Engineer: How does a nanobody grip a patch made mostly of small side chains, with several hydroxyls, one lysine and little hydrophobic bulk? That is the problem on these strands and loops of a fimbrial protein from Rahnella inusitata.

The target sequence is: MTFKKTATLLGCILSVLCTQSVMAADSTINITATIVASPCTVDTASKNLSINLGDIQASTLAAANVGSPWVNGTIKLTNCPSTTSQVVATFTGTADTNAAFAYKNTGTGSSAASVHVMDAAGSADLKNGATLTQTVTSGAAAIPFKVRVYTSKGSVTPGAISAAISVAFTYK

The starting nanobody is: QVQLQESGGGLVQAGGSLRLSCVASGRLSSDTRMVWFRQAPGKERKFVAAIGSGNTYYAESVKGRFTISRDNAKNTVHLQMNSLKPEDTAVYYCHSFDMDTAAQYWGKGTQVTVSS

Predicted structure:
């Protein structure tokens, strides 16, 4: 009778069953997300806002470190979700070589002129890289600003004045 | 400088109606948003309704019951409140938001009390 005694095989089977590998992970899945405040609607007129400074007499810009009269503008945002309490505006454009707080004139003929933008209160330059934070109230926000021609060198010659400024919004 | 004065508050039974008025003194810009807020005792001030240059906006809790309107000739905004509930009990504040300057002004408020 060829029955192997099971007692001798039990010792070997128990040794095989003691391989409780606490496995280190063979791979890792990294899951990230960012919860962000919901956007406002940029008012249609504010998406491509044009500020016309009108005609400026060259005599106004004859001296160094002077500017033309200020012209007001406002960026308007509406339909802000109730979960959005602030708007952060970031201004981007080409800085003027002679006045880094101003924007380069890309119009023809007036090489000594630049475009100066400030918040409406005149407390901060809205220069390239500047940020401005506004509180959302009643589902809306407004960013009033003012624009002028500025010259660090004076002796501005007649010609066209133009500058394009990009404004990007983030929300809090 | 703008000053705002609310009127038309009072005591009303549930299911009743009230009409609030807010008169602005001083100069308003052409793009001024007029707003009603309310504040219940021990709670934060909450948006009720707004009227801008062409649009009206309502809090979800008042849609279909409240109507905001504006008389530009009199510098007045109204809030018609129908089907009033005890939950509408609050001080109602008039607010102006000048969208051209970002200037904001607040009225002193008017009490609305809705009894069961």
């Amino acid at each position: 009778m060829t029955f192997k005694k099971t007692a001798t095989l039990l010792g070997c089977i128990l040794s095989v069953l003691c391989t409780q590998s606490v496995m280190a992970a063979d791979s890792t899945i990294n899951i990230t997300a960012t919860i962000v405040a919901s956007p406002c609607t940029v008012d249609t007129a504010s998406k491509n806002l044009s500020i016309n400074l009108g005609d400026i007499q060259a005599s106004t810009l004859a001296a160094a470190n002077v500017g033309s009269p200020w012209v007001n503008g406002t960026i308007k945002l509406t339909n802000c979700p109730s979960t959005t309490s602030q708007v952060v505006a970031t201004f981007t454009g080409t800085a003027d070589t002679n006045a880094a707080f101003a924007y380069k004139n890309t119009g023809t003929g007036s090489s000594a002129a630049s475009v100066h933008v400030m918040d409406a209160a005149g407390s901060a330059d809205l220069k390239n890289g500047a940020t401005l934070t506004q509180t959302v109230t009643s589902g809306a926000a407004a960013i009033p600003f003012k624009v002028r021609v500025y010259t660090s060198k004076g002796s501005v010659t007649p010609g066209a004045i133009s500058a394009a400024i990009s404004v990007a919004f983030t929300y809090k | 400088q703008v000053q705002l004065q609310e009127s038309g508050g009072g005591l009303v039974q549930a299911g009743g109606s009230l009409r609030l008025s807010c008169v602005a003194s001083g100069r308003l810009s052409s793009d001024t948003r007029m707003v009603w807020f309310r504040q219940a005792p021990g709670k934060e001030r909450k948006f009720v309704a707004a009227i801008g240059s062409g649009n009206t906006y309502y809090a979800e809790s008042v849609k279909g019951r409240f109507t905001i309107s504006r008389d530009n000739a009199k510098n007045t905004v109204h809030l018609q409140m129908n089907s009033l509930k005890p939950e509408d009990t609050a001080v109602y504040y008039c607010h102006s938001f000048d969208m051209d300057t970002a200037a904001q002004y607040w009225g002193k408020g008017t009490q609305v009390t809705v009894s069961s």

Analyst: Every structure and outcome here is a computed prediction, with no lab measurement behind it. Numbering runs sequentially along each chain and follows no antibody scheme. Each candidate is built on and compared with the working design, the best so far.

Engineer: What does R33S do in CDR1?

Analyst: It scores far below the starting design. The binder's Arg33 hydrogen-bonds to the side chain and backbone of target Ser138 and rests against Ala140. Serine is probably too short to do the same, and the candidate has no reliable placement on the target.

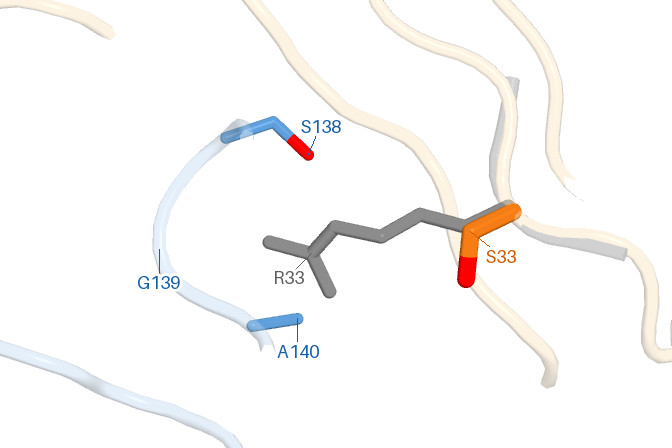
R33S beside target Ser138, Gly139 and Ala140, with the old side chain gray, the new one orange and target residues blue. In every panel, a dashed line is a polar contact in that particular model; the text follows the consensus of the predictions, so the two can differ.

Engineer: And D100V, in CDR3?

Analyst: Predicted affinity is much lower. The binder's Asp100 forms a salt bridge with target Lys76 and a backbone hydrogen bond to Thr74. Valine cannot pair with the charge, which may be why no convincing complex emerges.

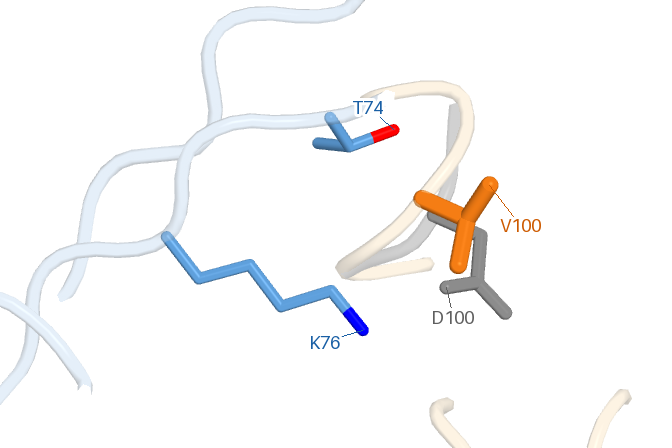
D100V with target Thr74 and Lys76.

Engineer: What about Y57T in CDR2?

Analyst: It outperforms the start in silico and becomes the working design. The binder's Tyr57 only grazes target Asn79, and threonine makes no lasting contact, so the contacts don't explain the gain.

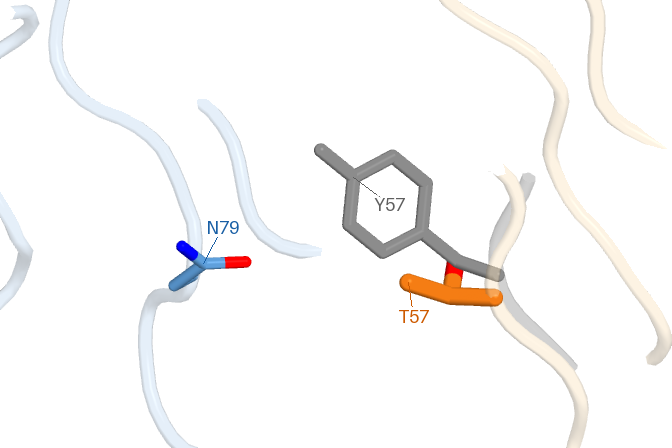
Y57T with target Asn79.

Engineer: How does F97W fare in CDR3?

Analyst: The modelled interaction gets weaker. Tryptophan covers the same target residues as phenylalanine: Thr137, Ala140, Ala141 and Ala142. Elsewhere the binder gains contacts with target Thr78, Asn79 and Ala142, but loses hydrogen bonds to Thr74 and Thr137 and packing against Pro144. The larger ring may nudge CDR3 out of position.

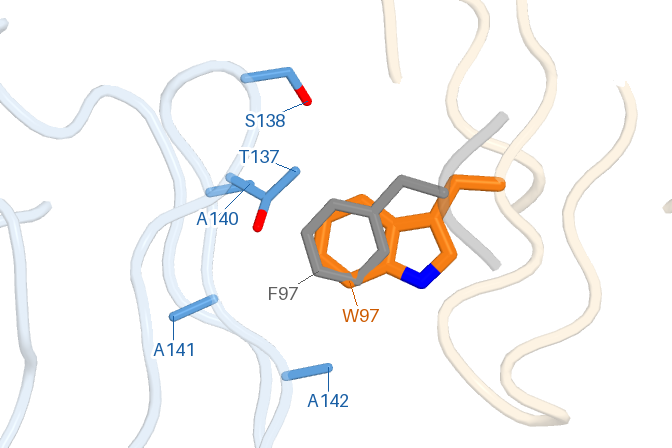
F97W with target Thr137, Ser138 and Ala140 to Ala142.

Engineer: What happens with D100K?

Analyst: It is predicted to impair binding severely, and the binding mode becomes uncertain. A positive charge replaces the partner of target Lys76, probably turning attraction into repulsion. As with valine, the carboxylate is gone.

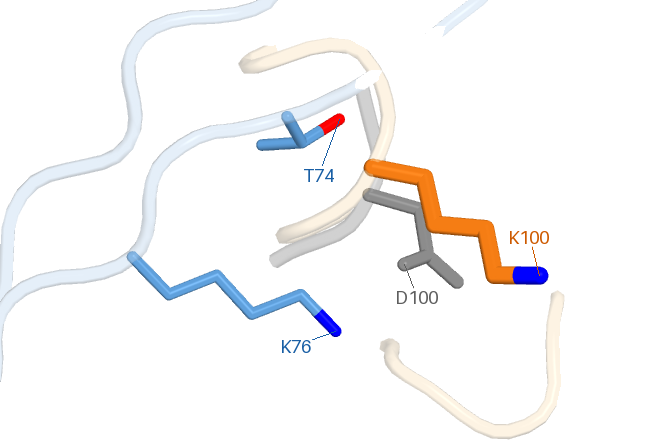
D100K with target Thr74 and Lys76.

Engineer: And F97L+D100T+Q104E, all in CDR3?

Analyst: That scores far below the working design, with no dependable docking. It removes the binder's ring over the target alanines, the charge facing target Lys76 and the Gln104 amide that hydrogen-bonds to target Thr137. Losing Asp100 is a likely contributor, but the effects can't be separated.

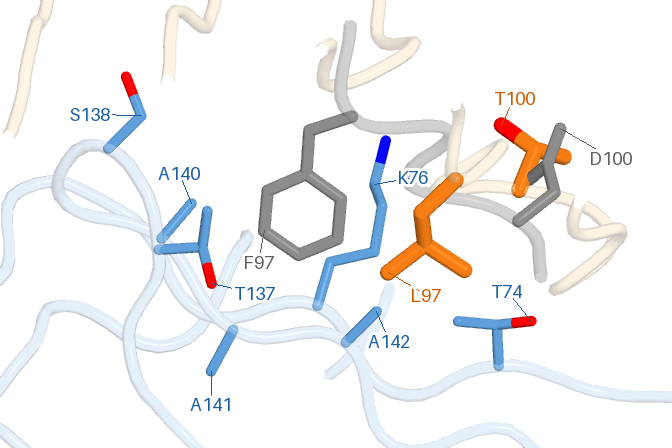
F97L+D100T with target Thr74, Lys76, Thr137 and Ala140 to Ala142.

Engineer: What does T101P do in that loop?

Analyst: The modelled interaction gets much weaker, and no clear pose remains. The binder's Thr101 merely brushes target Pro144, so lost contact explains little. Proline restricts the backbone and may distort the loop next to Asp100.

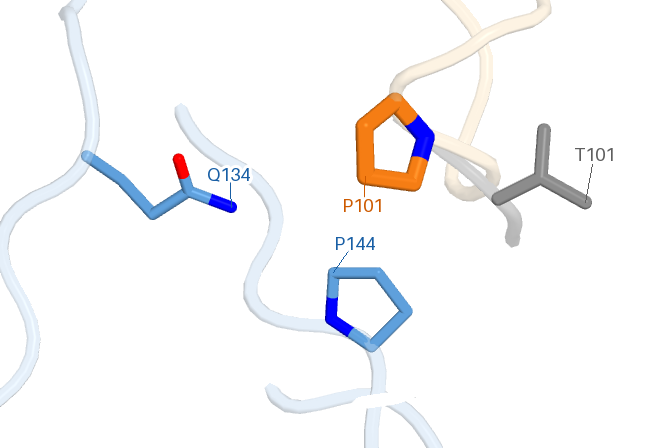
T101P with target Gln134 and Pro144.

Engineer: How about Q104D?

Analyst: Predicted affinity is lower. Aspartate still lies against target Thr137 but loses glutamine's hydrogen bond, plausibly because it is shorter. The binder's Ala102 also leaves target Pro144, and a new hydrogen bond from binder His95 to target Ser138 evidently doesn't compensate.

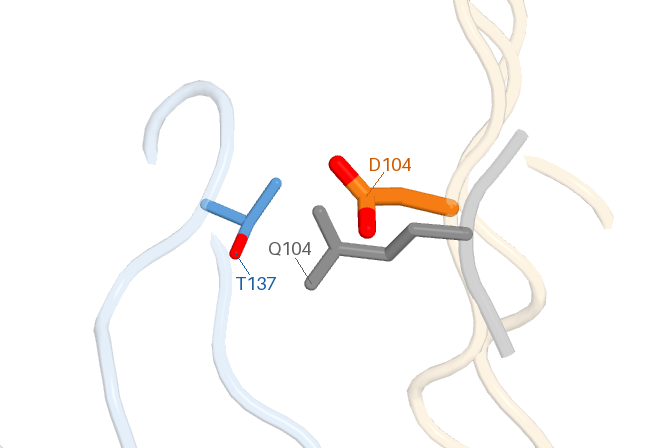
Q104D with target Thr137.

Engineer: What comes of D31S+M99L+T101R, across CDR1 and CDR3?

Analyst: It underperforms badly in silico and cannot be placed with confidence. In the working design, Asp31 forms a salt bridge with target Lys76, while Met99 lies against that lysine and Ala140. Removing an acid while adding arginine may make the binder less hospitable to Lys76, though no mutation is isolated here.

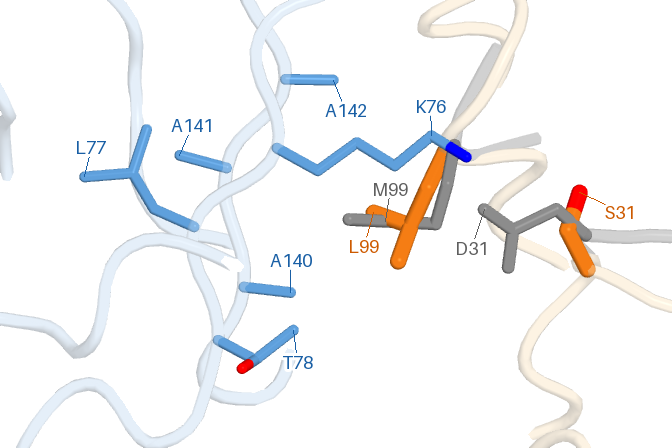
D31S+M99L with target Lys76 to Thr78 and Ala140 to Ala142.

Engineer: And D31E+F97P+Q104M?

Analyst: It scores far below the working design, without a settled pose. Glutamate keeps the charge facing target Lys76 but changes its reach, proline removes the ring over the target alanines, and methionine gives up the amide that bonds to target Thr137. Any of these could contribute.

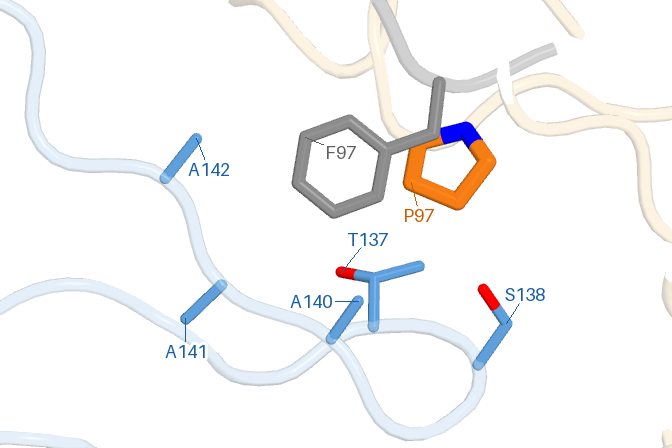
F97P with target Thr137, Ser138 and Ala140 to Ala142.

Engineer: What about F97W+A103P+Q104D?

Analyst: Predicted affinity is much lower, and the complex is poorly defined. F97W and Q104D each underperform alone. The binder's Ala103 has no stable target contact, so any added cost of proline probably comes through the shape of CDR3.

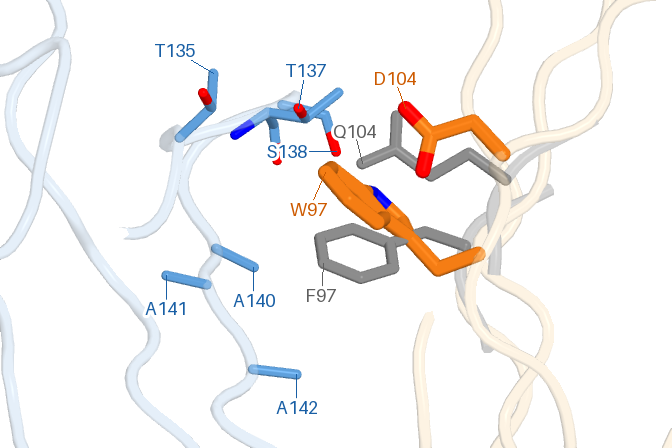
F97W+Q104D with target Thr135, Thr137, Ser138 and Ala140 to Ala142.

Engineer: How does R33M+F97L+M99W compare?

Analyst: It is predicted to impair binding greatly, leaving no trustworthy pose. Methionine cannot replace arginine's hydrogen bond to the backbone of target Ser138, and the other mutations reshape the packing over target Lys76 and the alanines. Their individual shares are unknown.

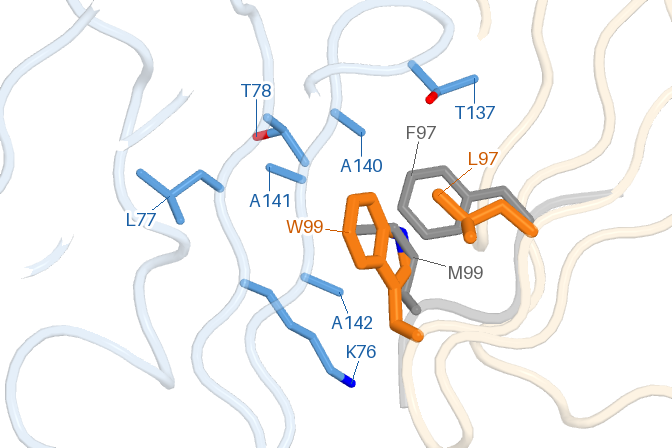
F97L+M99W with target Lys76, Thr137 and Ala140 to Ala142.

Engineer: And A102V, in CDR3?

Analyst: The modelled interaction gets far weaker. The binder's Ala102 sits against target Pro144, whereas the valine candidate finds no reliable fit. That suggests room for a methyl group but not a branched side chain.

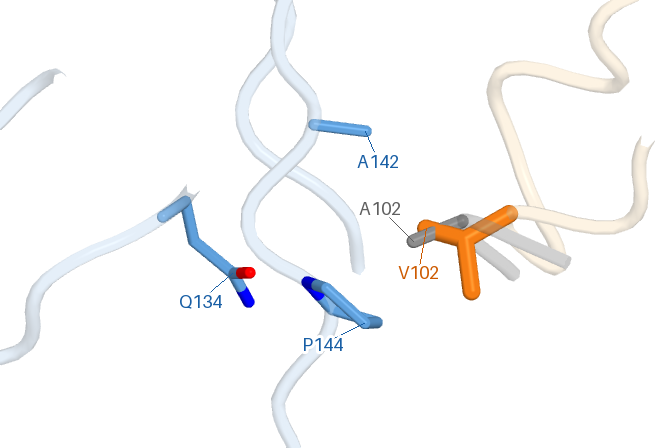
A102V with target Gln134, Ala142 and Pro144.

Engineer: What does M99L do alone?

Analyst: It scores below the working design. Leucine keeps the contact with target Lys76 but loses Ala140. Methionine's longer, unbranched chain seems better able to span them.

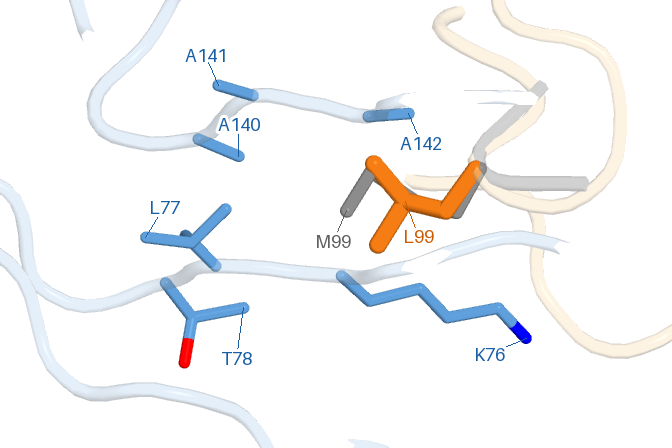
M99L with target Lys76 to Thr78 and Ala140 to Ala142.

Engineer: What comes of V35S+F97M+T101Y, across CDR1 and CDR3?

Analyst: It is predicted to improve binding and becomes the working design. Where the binder's Val35 simply rests against target Ser138, Ser35 hydrogen-bonds to it. Met97 keeps target Thr137 and Ala140 but gives up Ala141 and Ala142, and Tyr101 only skims target Asn72 and Pro144. Pairing hydroxyls is an appealing explanation, but no single mutation can take the credit.

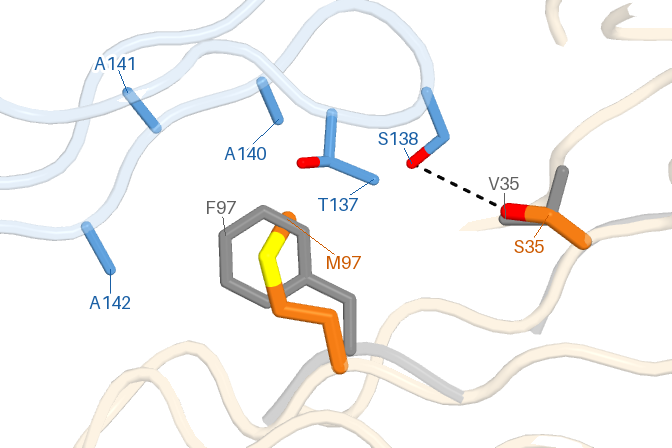
V35S+F97M with target Thr137, Ser138 and Ala140 to Ala142.

Engineer: And Y101T, which restores the original residue?

Analyst: Predicted affinity is higher, making this the working design. Threonine drops the faint contact with target Asn72 and still brushes Pro144, which doesn't explain the gain. It does imply that the previous improvement comes from V35S, F97M or both, despite the tyrosine.

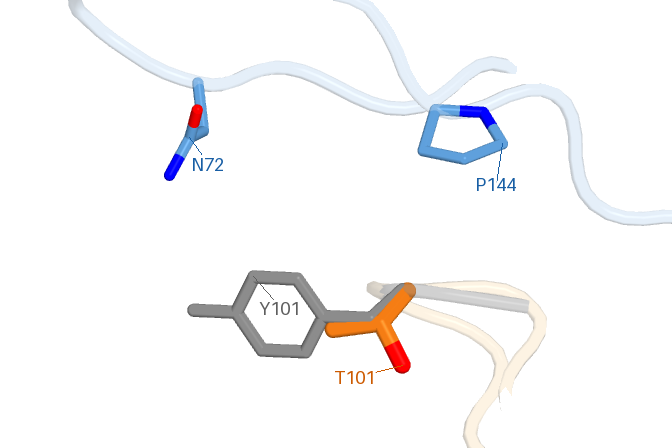
Y101T with target Asn72 and Pro144.

Engineer: What happens with S35Q?

Analyst: It underperforms by a wide margin in silico. The binder's Ser35 hydrogen-bonds to target Ser138, while the glutamine candidate has no credible placement. Glutamine can form hydrogen bonds too, but is probably too long for a space that accepts serine or valine.

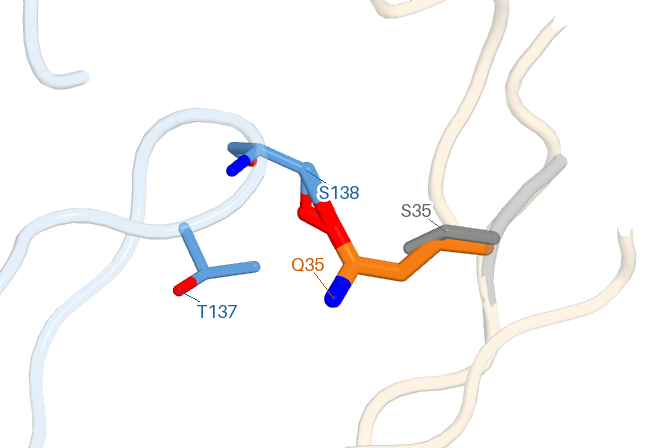
S35Q with target Thr137 and Ser138.

Engineer: Which design comes out best overall?

Analyst: The one carrying V35S+Y57T+F97M. It scores far above the start, although its predicted interface is only moderately confident.

Its sequence is: QVQLQESGGGLVQAGGSLRLSCVASGRLSSDTRMSWFRQAPGKERKFVAAIGSGNTTYAESVKGRFTISRDNAKNTVHLQMNSLKPEDTAVYYCHSMDMDTAAQYWGKGTQVTVSS

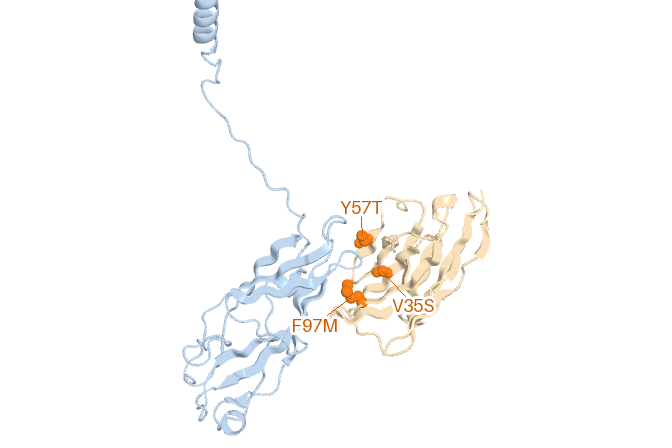
The whole final complex, with the target pale blue, the binder pale orange and side chains that differ from the start as orange spheres.

Engineer: So what does this target want from a binder?

Analyst: Around target Lys76, the predictions favor acidic partners at binder positions 31 and 100, with the clearest evidence for Asp100. They also favor a flexible Met99 that reaches from the lysine to target Ala140 and Ala142.

At target Ser138, they favor hydrogen bonds from the binder's long Arg33 and small Ser35, with framework Phe37 and Phe47 packed alongside. Target Thr137 takes a hydrogen bond from Gln104 and packing from Met97, though Ser35 and Met97 are supported only as a pair. A small Ala102 suits target Pro144, and threonine is preferred to tyrosine at binder positions 57 and 101, for reasons the contacts leave open.

The predictions argue against removing or reversing the charge of binder Asp100, shortening Arg33, Met99 or Gln104, adding bulk at positions 35, 97 or 102, and putting proline at 101.